# Refining a minibinder against a Prevotella micans DUF1845 domain-containing protein

Target sequence: MENITELPLRISIRGCYFSNFRNNHHFALHRQLHGAVAKVDLKKLHIDKELMDEWEGLIEQSFTLGPRARIAELTRQMGELNARLTEMITYIFGVIRAQRFSFDKDMSGSALRLYNIIRSYRGLQKMLREGKSARIESLLGLLDEKADDVKRLGLTASVAELGRMNNELSATFILRANTKVGHTPAYKLRPELDRIFSLVVNRISASYVLAKSDADKLEIIRLVVILNRVIADFRRSYHESMAQRRRDRSRVDDSVVDDEAAADDESDSLVSLDSSAEDFDSSEADSSAETLSEADSVEKVAESVDEDEPSLEAG

Starting binder sequence: MEELDYPDYNEKYFDSIFGFINYLFQNYLSMSKEELEEKKKTLKKYAERYPFFKSEYKLFKKLIER

Predicted complex (target, then binder):
Amino acid sequence: MENITELPLRISIRGCYFSNFRNNHHFALHRQLHGAVAKVDLKKLHIDKELMDEWEGLIEQSFTLGPRARIAELTRQMGELNARLTEMITYIFGVIRAQRFSFDKDMSGSALRLYNIIRSYRGLQKMLREGKSARIESLLGLLDEKADDVKRLGLTASVAELGRMNNELSATFILRANTKVGHTPAYKLRPELDRIFSLVVNRISASYVLAKSDADKLEIIRLVVILNRVIADFRRSYHESMAQRRRDRSRVDDSVVDDEAAADDESDSLVSLDSSAEDFDSSEADSSAETLSEADSVEKVAESVDEDEPSLEAG
Amino acid sequence: MEELDYPDYNEKYFDSIFGFINYLFQNYLSMSKEELEEKKKTLKKYAERYPFFKSEYKLFKKLIER
Repeated sequence: MENITELPLRISIRGCYFSNFRNNHHFALHRQLHGAVAKVDLKKLHIDKELMDEWEGLIEQSFTLGPRARIAELTRQMGELNARLTEMITYIFGVIRAQRFSFDKDMSGSALRLYNIIRSYRGLQKMLREGKSARIESLLGLLDEKADDVKRLGLTASVAELGRMNNELSATFILRANTKVGHTPAYKLRPELDRIFSLVVNRISASYVLAKSDADKLEIIRLVVILNRVIADFRRSYHESMAQRRRDRSRVDDSVVDDEAAADDESDSLVSLDSSAEDFDSSEADSSAETLSEADSVEKVAESVDEDEPSLEAG
Repeated sequence: MEELDYPDYNEKYFDSIFGFINYLFQNYLSMSKEELEEKKKTLKKYAERYPFFKSEYKLFKKLIER
């Protein structure tokens, strides 16, 4: 009753390098590959439970959106707070500058004393976040020493609110830093997933060669067919996605005089928020790496190889 | 010392232990007996340093002894 009269000497599983996929696509691929392997008797594949559990654990980490979403929300909150801080500083400095010209001598005297303080803080709004909060604290300390002058100009509440907003920004920055420490970014997870899958592939290949019965070989062949089908489907989906992006750029280029191609997706706005200066330190590289999961764009430049892989057909 | 003591100039094929293992499992039929024994010894060193690779060493050994 066997429809297969001759078993192949070797089996082949298509490529283990999927660096050009978007993060969600890559993680979904591994979920399906793991699910397929898990349905076969792992002893026949020389795959222990520990390896499957490690693979599954990495897959589950890949689908945890909480830390990324939390980091993105905290980044948005920091941007909003910084904008409000800048507006308050502008208001306070504007009142001080204007009141220097008051015909009321008590008012203009107070404004001049405060002006001598704020002139040392020229460019405060343009400072990088990490230095800006410390400079604002220094300013608030000096203004506190001149509380009577601040009161005379009607700025007591405004200065207090500036202090409150600066404290909130500092607390939000610390919370984001703590959230980043507890999270493994995609650029670290994806290579580990691919490395584990390459070991799985090697074990399946070896198990086929070492299998003692044709029934075991047939079971492994069925698995290999499934794995190759999954990989082919994901590659097809990737190529369709790339073709769509190319058409969209072509359409944009037709309507735009210069070629500042609007590669400005939601990622661009997130990159913009992260590039607001506080992510240039070593401890915030993870946040930049998440916005730099334009790993898809960087690897796409380095991986133009994927675009010339017609031989990636499911065999 | 690092595991860069491989015998040839194709360093980009051996930029990691995983790349080395993949190369072995994909190409062992095209290697001479002397080359296979040398690669087996190298894989043994990796398996001794990193027990995670013990299964790969045992499996490769079975493959080339057939």

The binding outcomes here are computed from predicted structures, and nothing is measured.

## Candidate 1

Do the binder replacements Tyr28→Asp and Phe52→Met weaken or strengthen its grip on the target?

Prediction: They weaken it greatly, so the starting design remains the parent sequence.

Tyr28, in the binder's first helix, hydrogen-bonds to target Arg10, while loop residue Phe52 rests against target Leu51 and Leu199. With both replaced, no reliable complex emerges. Losing either aromatic ring could be responsible.

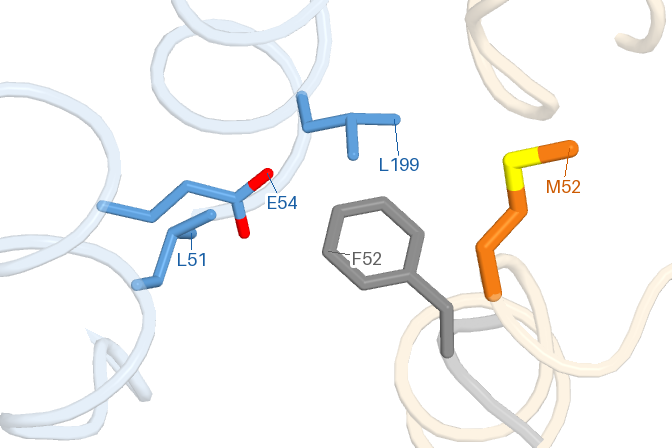
Phe52→Met near target Leu51, Glu54 and Leu199, with the old side chain gray, the new one orange and target residues blue. These views use one predicted model apiece and draw its polar contacts as dashes; the text goes by what most predictions agree on, which may be fewer bonds.

## Candidate 2

Is binding lost with Glu2→Ser and Asn22→Ser?

Prediction: No, it improves greatly, and this becomes the parent sequence.

In the first helix, Asn22 hydrogen-bonds to target Ser198 and Asn202; Ser22 keeps only the Asn202 bond. Loop position 2, previously without a steady partner, now grazes target Glu192, and the backbone of binder Gln26 bonds to target Arg10. A smaller residue 22 may seat the helix better, or removing Glu2 may ease charge repulsion.

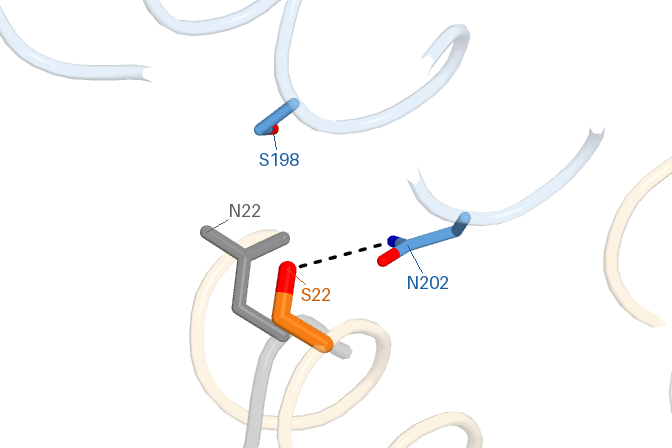
Asn22→Ser beside target Ser198 and Asn202.

## Candidate 3

Were the binder to carry Leu63→Val, how would it fare against the parent sequence?

Prediction: Likely worse, so leucine stays.

From the third helix, Leu63 covers target Ala206, Val209 and Leu210. Valine misses Val209, and the binder shifts, suggesting that this nonpolar patch needs leucine's longer reach.

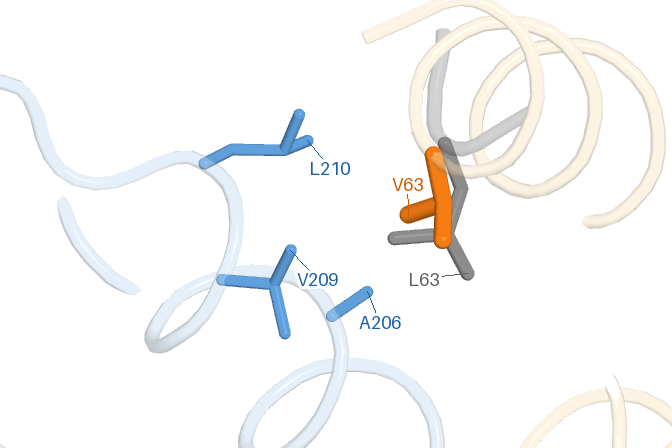
Leu63→Val beside target Ala206, Val209 and Leu210.

## Candidate 4

Does Leu63→Thr loosen or tighten the grip?

Prediction: It loosens it severely and is dropped.

Leucine's fit against target Ala206, Val209 and Leu210 gives way to an uncertain binding arrangement. Threonine is as short as valine and adds a hydroxyl, which is probably costly to bury among hydrocarbon side chains.

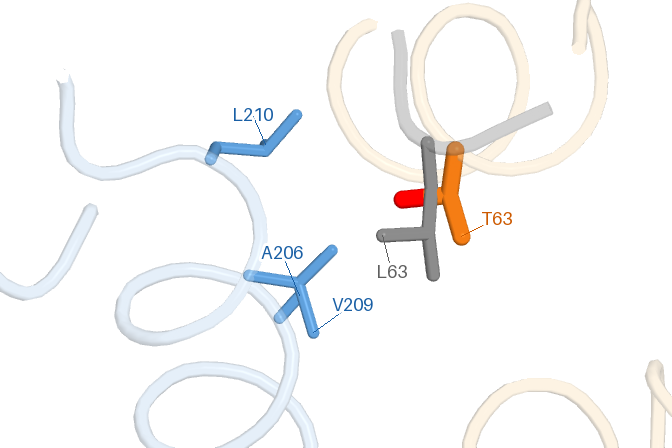
Leu63→Thr with target Ala206, Val209 and Leu210.

## Candidate 5

Does binding suffer with Leu4→Lys?

Prediction: No, it improves, and Lys4 joins the parent sequence.

Leu4, in the binder's opening loop, has no steady partner. Lysine lies against target Glu192 and forms a salt bridge with it, while binder Ser2 gains a hydrogen bond to target Glu54. A positive charge seems to suit this acidic neighborhood.

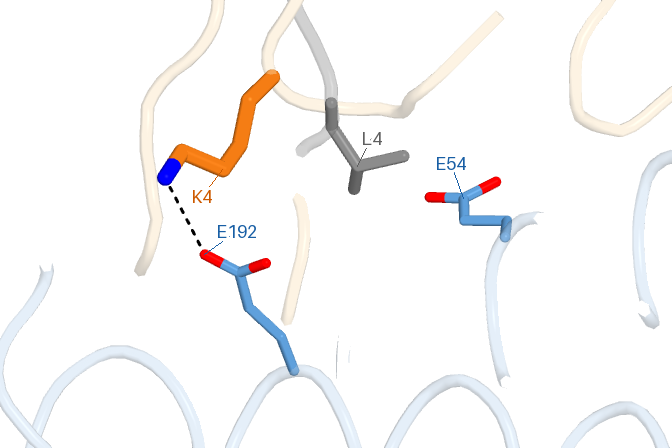
Leu4→Lys near target Glu54 and Glu192.

## Candidate 6

How would a binder carrying Met1→Arg compare with the parent sequence?

Prediction: Likely on par, and Met1 stays.

The terminal methionine only brushes target Glu54, and arginine finds no lasting contact. At the binder's other end, Arg66 settles against target Leu210. An extra charge without a partner appears to add little.

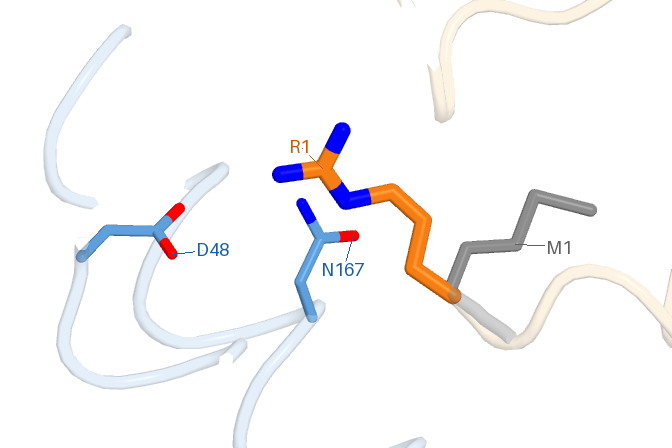
Met1→Arg with target Asp48 and Asn167.

## Candidate 7

Is the grip weaker or stronger with Phe18→Asn and Phe25→Ala?

Prediction: Far weaker, so both phenylalanines stay.

Along the first helix, Phe18 lies on target Arg195 and Leu199, and Phe25 on target Asn202 and Ala206. The candidate cannot be placed with confidence. Its smaller side chains probably bury too little surface, though their separate effects are unknown.

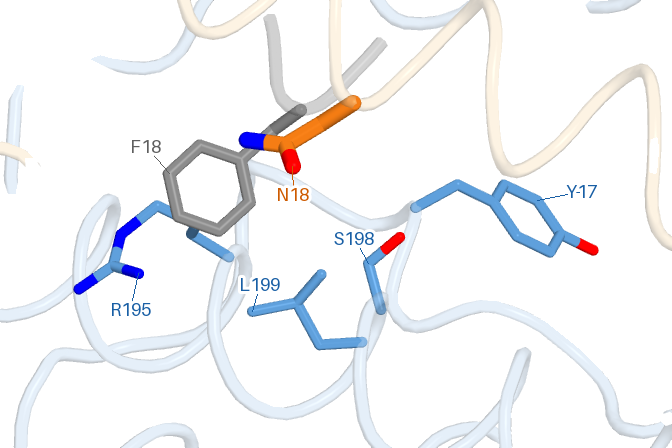
Phe18→Asn among target Tyr17, Arg195, Ser198 and Leu199.

## Candidate 8

Is binding lost with Phe52→Tyr?

Prediction: No, it strengthens, and Tyr52 is carried forward.

The ring still meets target Leu199 and now also rests against target Glu54, hydrogen-bonding to it. Tyrosine's hydroxyl plausibly explains the gain, adding a polar link while preserving aromatic packing.

The binder's opening loop adjusts too. The Met1 backbone takes over from Ser2 in bonding to Glu54, Glu3 no longer sits near that like charge, and Lys4 stops packing against target Glu192.

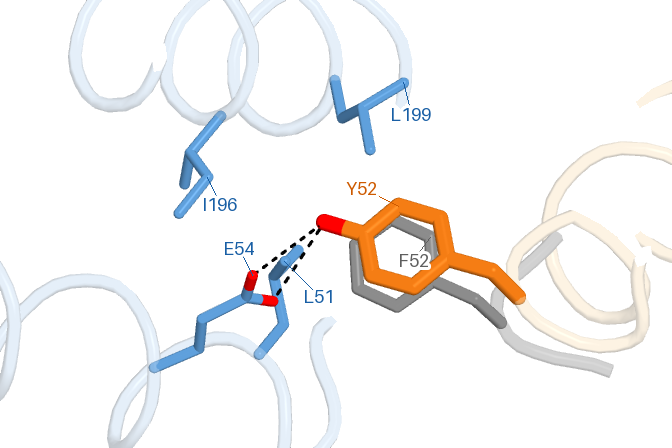
Phe52→Tyr among target Leu51, Glu54, Ile196 and Leu199.

## Candidate 9

Were the binder to carry Leu59→Ile, how would it fare?

Prediction: Likely level with the parent sequence, which is retained.

Leu59, in the third helix, touches target His46, Arg203 and Ala206; isoleucine keeps the first two. Binder Met1 loses its bond to target Glu54, and binder Glu3 approaches that acid. Similar size and hydrophobicity may explain why the exchange is tolerated.

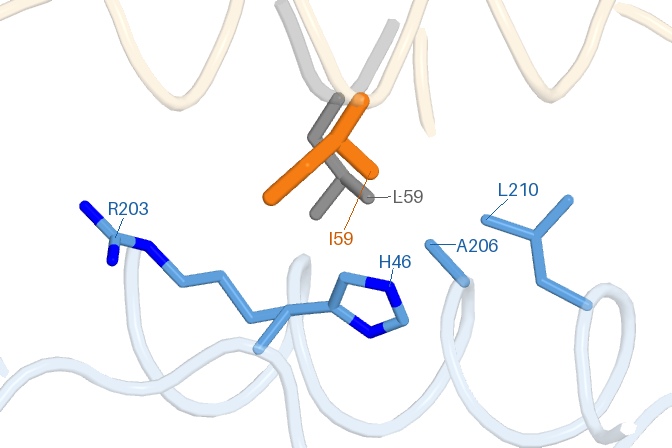
Leu59→Ile among target His46, Arg203, Ala206 and Leu210.

## Candidate 10

Do Ser22→Glu and Ala47→Lys weaken or strengthen the grip?

Prediction: They weaken it, and neither is kept.

Serine's hydrogen bond to target Asn202 becomes a glancing contact, and the binder shifts, bringing its Asp15 against target Arg195. Position 47, in the second helix, has no steady contact either way. Glutamate's bulk or charge is therefore the likelier cause, although it is not tested alone.

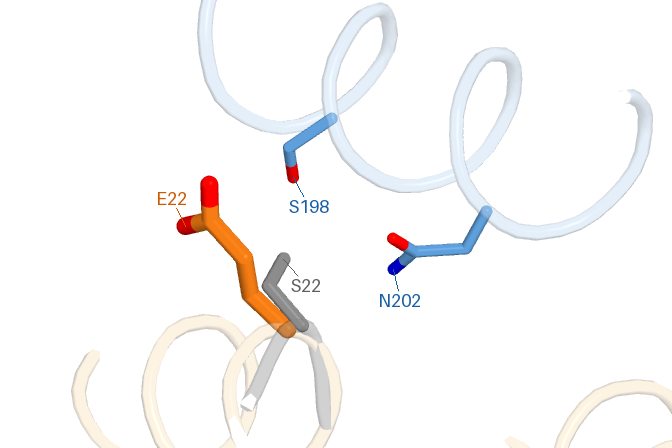
Ser22→Glu beside target Ser198 and Asn202.

## Candidate 11

Does binding suffer with Leu59→His?

Prediction: Yes, it declines sharply, so Leu59 stays.

Leucine fits against target His46, Arg203 and Ala206, whereas histidine yields no dependable complex. Since isoleucine is tolerated, this site seems to prefer an aliphatic side chain to a rigid, polar ring.

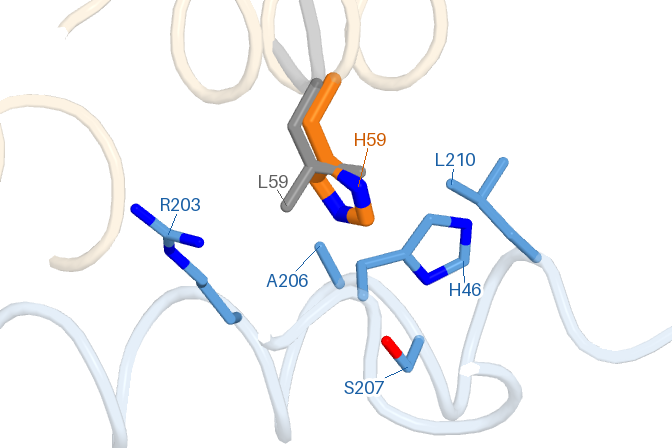
Leu59→His with target His46, Arg203, Ala206, Ser207 and Leu210.

## Candidate 12

With Glu56→Arg and Lys62→Arg, how would the binder compare with the parent sequence?

Prediction: Likely far worse, and both are dropped.

In the third helix, Glu56 lies against target Leu199 and forms a salt bridge with target Arg203, while Lys62 only skims target His46 and Leu210. The candidate has no convincing placement. Charge reversal opposite Arg203 is the main suspect, but Arg62 may contribute.

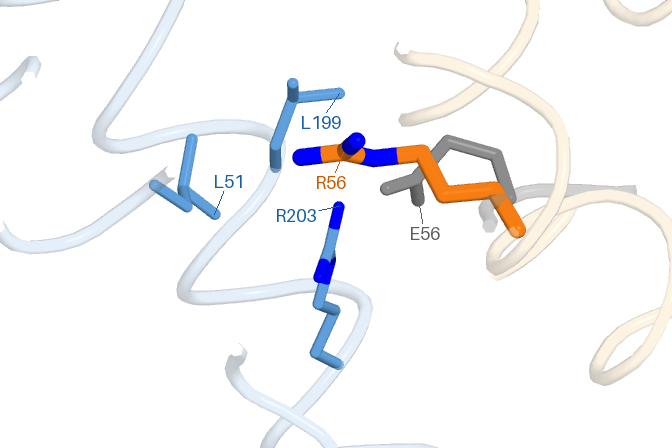
Glu56→Arg near target Leu51, Leu199 and Arg203.

## Candidate 13

Do Glu3→Lys and Leu63→Phe loosen or tighten the grip?

Prediction: They loosen it, and the parent sequence stands.

Previously unpaired, loop position 3 now forms salt bridges with target Glu54 and Glu192. Binder Lys4 also pairs with Glu192, though Met1 loses its Glu54 bond. Phe63 touches the same nonpolar patch as leucine. These contacts do not readily explain the decline; perhaps the larger ring fits less well.

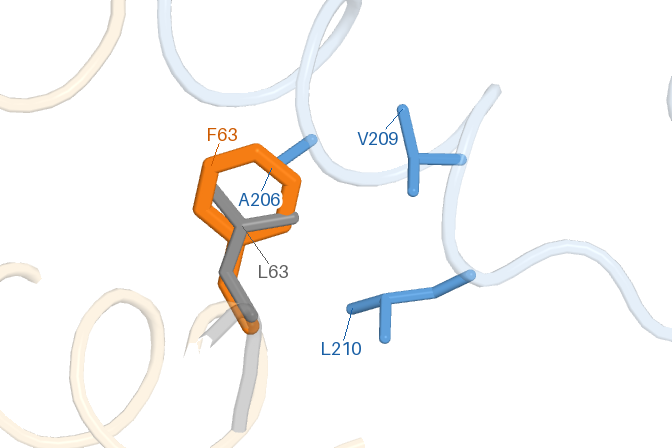
Leu63→Phe beside target Ala206, Val209 and Leu210.

## Candidate 14

Is binding lost with Asp15→Gln and Phe18→Leu?

Prediction: Yes, it falls steeply, and neither is kept.

In the first helix, Asp15 forms a salt bridge with target Arg195, while Phe18 covers that arginine and target Leu199. No reliable complex is found for the candidate. Losing the charge, the flat ring or both may undo the hold around Arg195.

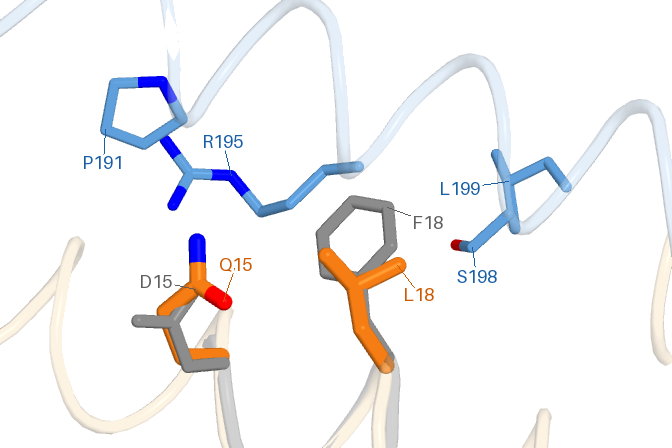
Phe18→Leu and Asp15→Gln near target Pro191, Arg195, Ser198 and Leu199.

## Candidate 15

Were the binder to carry Glu11→Phe and Ser22→Thr, how would it fare?

Prediction: Likely worse than the parent sequence, which stays.

Position 11, in the first helix, trades a salt bridge with target Arg195 for contact with target Pro191. Thr22 preserves the hydrogen bond to target Asn202. The cost could lie in the missing charge pair or in threonine's extra methyl group.

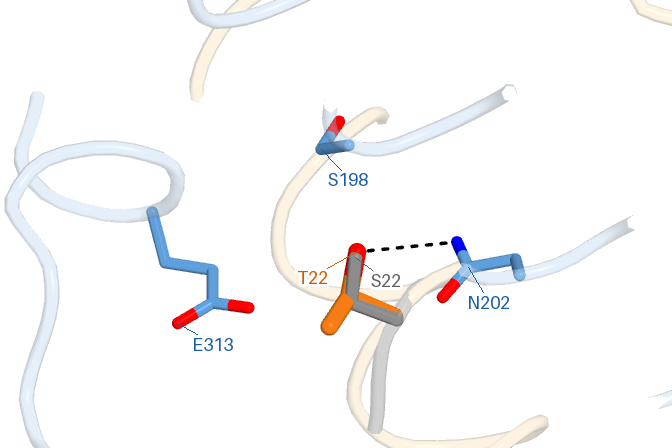
Ser22→Thr with target Ser198, Asn202 and Glu313.

## Candidate 16

Is the grip weaker or stronger with Asp5→Glu and Ser22→Asp?

Prediction: Weaker, so both are dropped.

Loop position 5 has no steady contact before or after. Asp22 keeps the hydrogen bond to target Asn202 and adds others to target Tyr17 and Ser198. However, binder Met1 loses its bond to target Glu54, and binder Glu11 its bridge to target Arg195. Those losses, or stripping water from a carboxylate, may outweigh the new bonds.

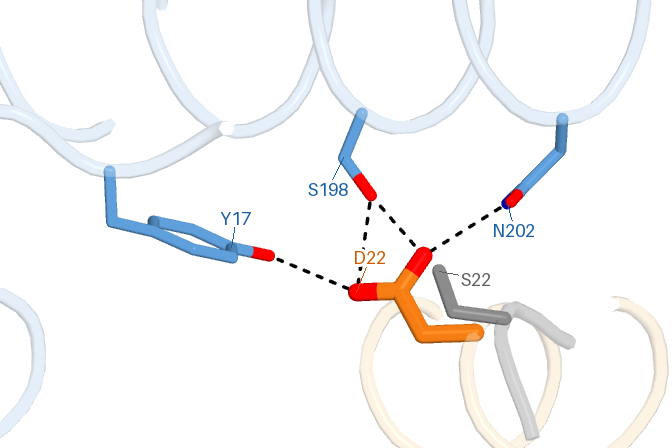
Ser22→Asp among target Tyr17, Ser198 and Asn202.

## Candidate 17

Does binding suffer with Arg66→Leu?

Prediction: No, it is essentially unchanged, and Arg66 stays.

At the binder's tail, arginine leans on target Val209 and Leu210, while leucine reaches only Leu210. This peripheral contact seems not to depend on charge.

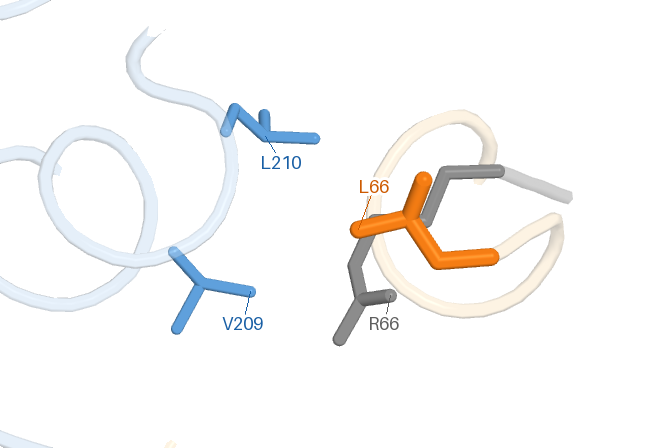
Arg66→Leu beside target Val209 and Leu210.

## What the predictions favor

Candidate 8 is the best overall, predicted to bind far better than the start. It carries Glu2→Ser, Leu4→Lys, Asn22→Ser and Phe52→Tyr.

Final binder sequence: MSEKDYPDYNEKYFDSIFGFISYLFQNYLSMSKEELEEKKKTLKKYAERYPYFKSEYKLFKKLIER

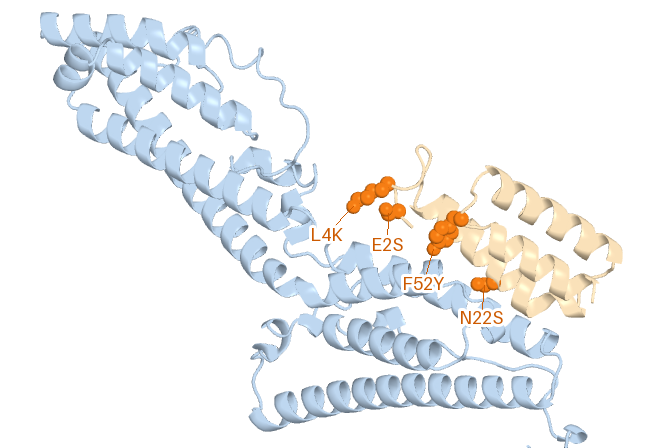
The final complex, with the target pale blue, the binder pale orange and side chains that differ from the start as orange spheres.

The predictions favor a hydrophobic binder face along the target's helical stretch from Arg195 to Leu210: aromatic rings at binder positions 18 and 25, leucine or isoleucine at 59, and leucine at 63. Tyrosine at 52 serves both target Leu199 and Glu54.

Around that core, they favor acids at binder positions 11 and 15 facing target Arg195, glutamate at 56 facing target Arg203, and a small serine at 22 facing target Asn202. These preferences, like those at 18 and 25, are inferred from paired replacements. Lysine at 4 helps on its own, although its contacts do not persist in the final model.

The predictions argue against shortening residue 63, placing polar side chains at 59 or 63, removing the interface's aromatic rings, enlarging residue 22, or giving up the acids that face the target's arginines.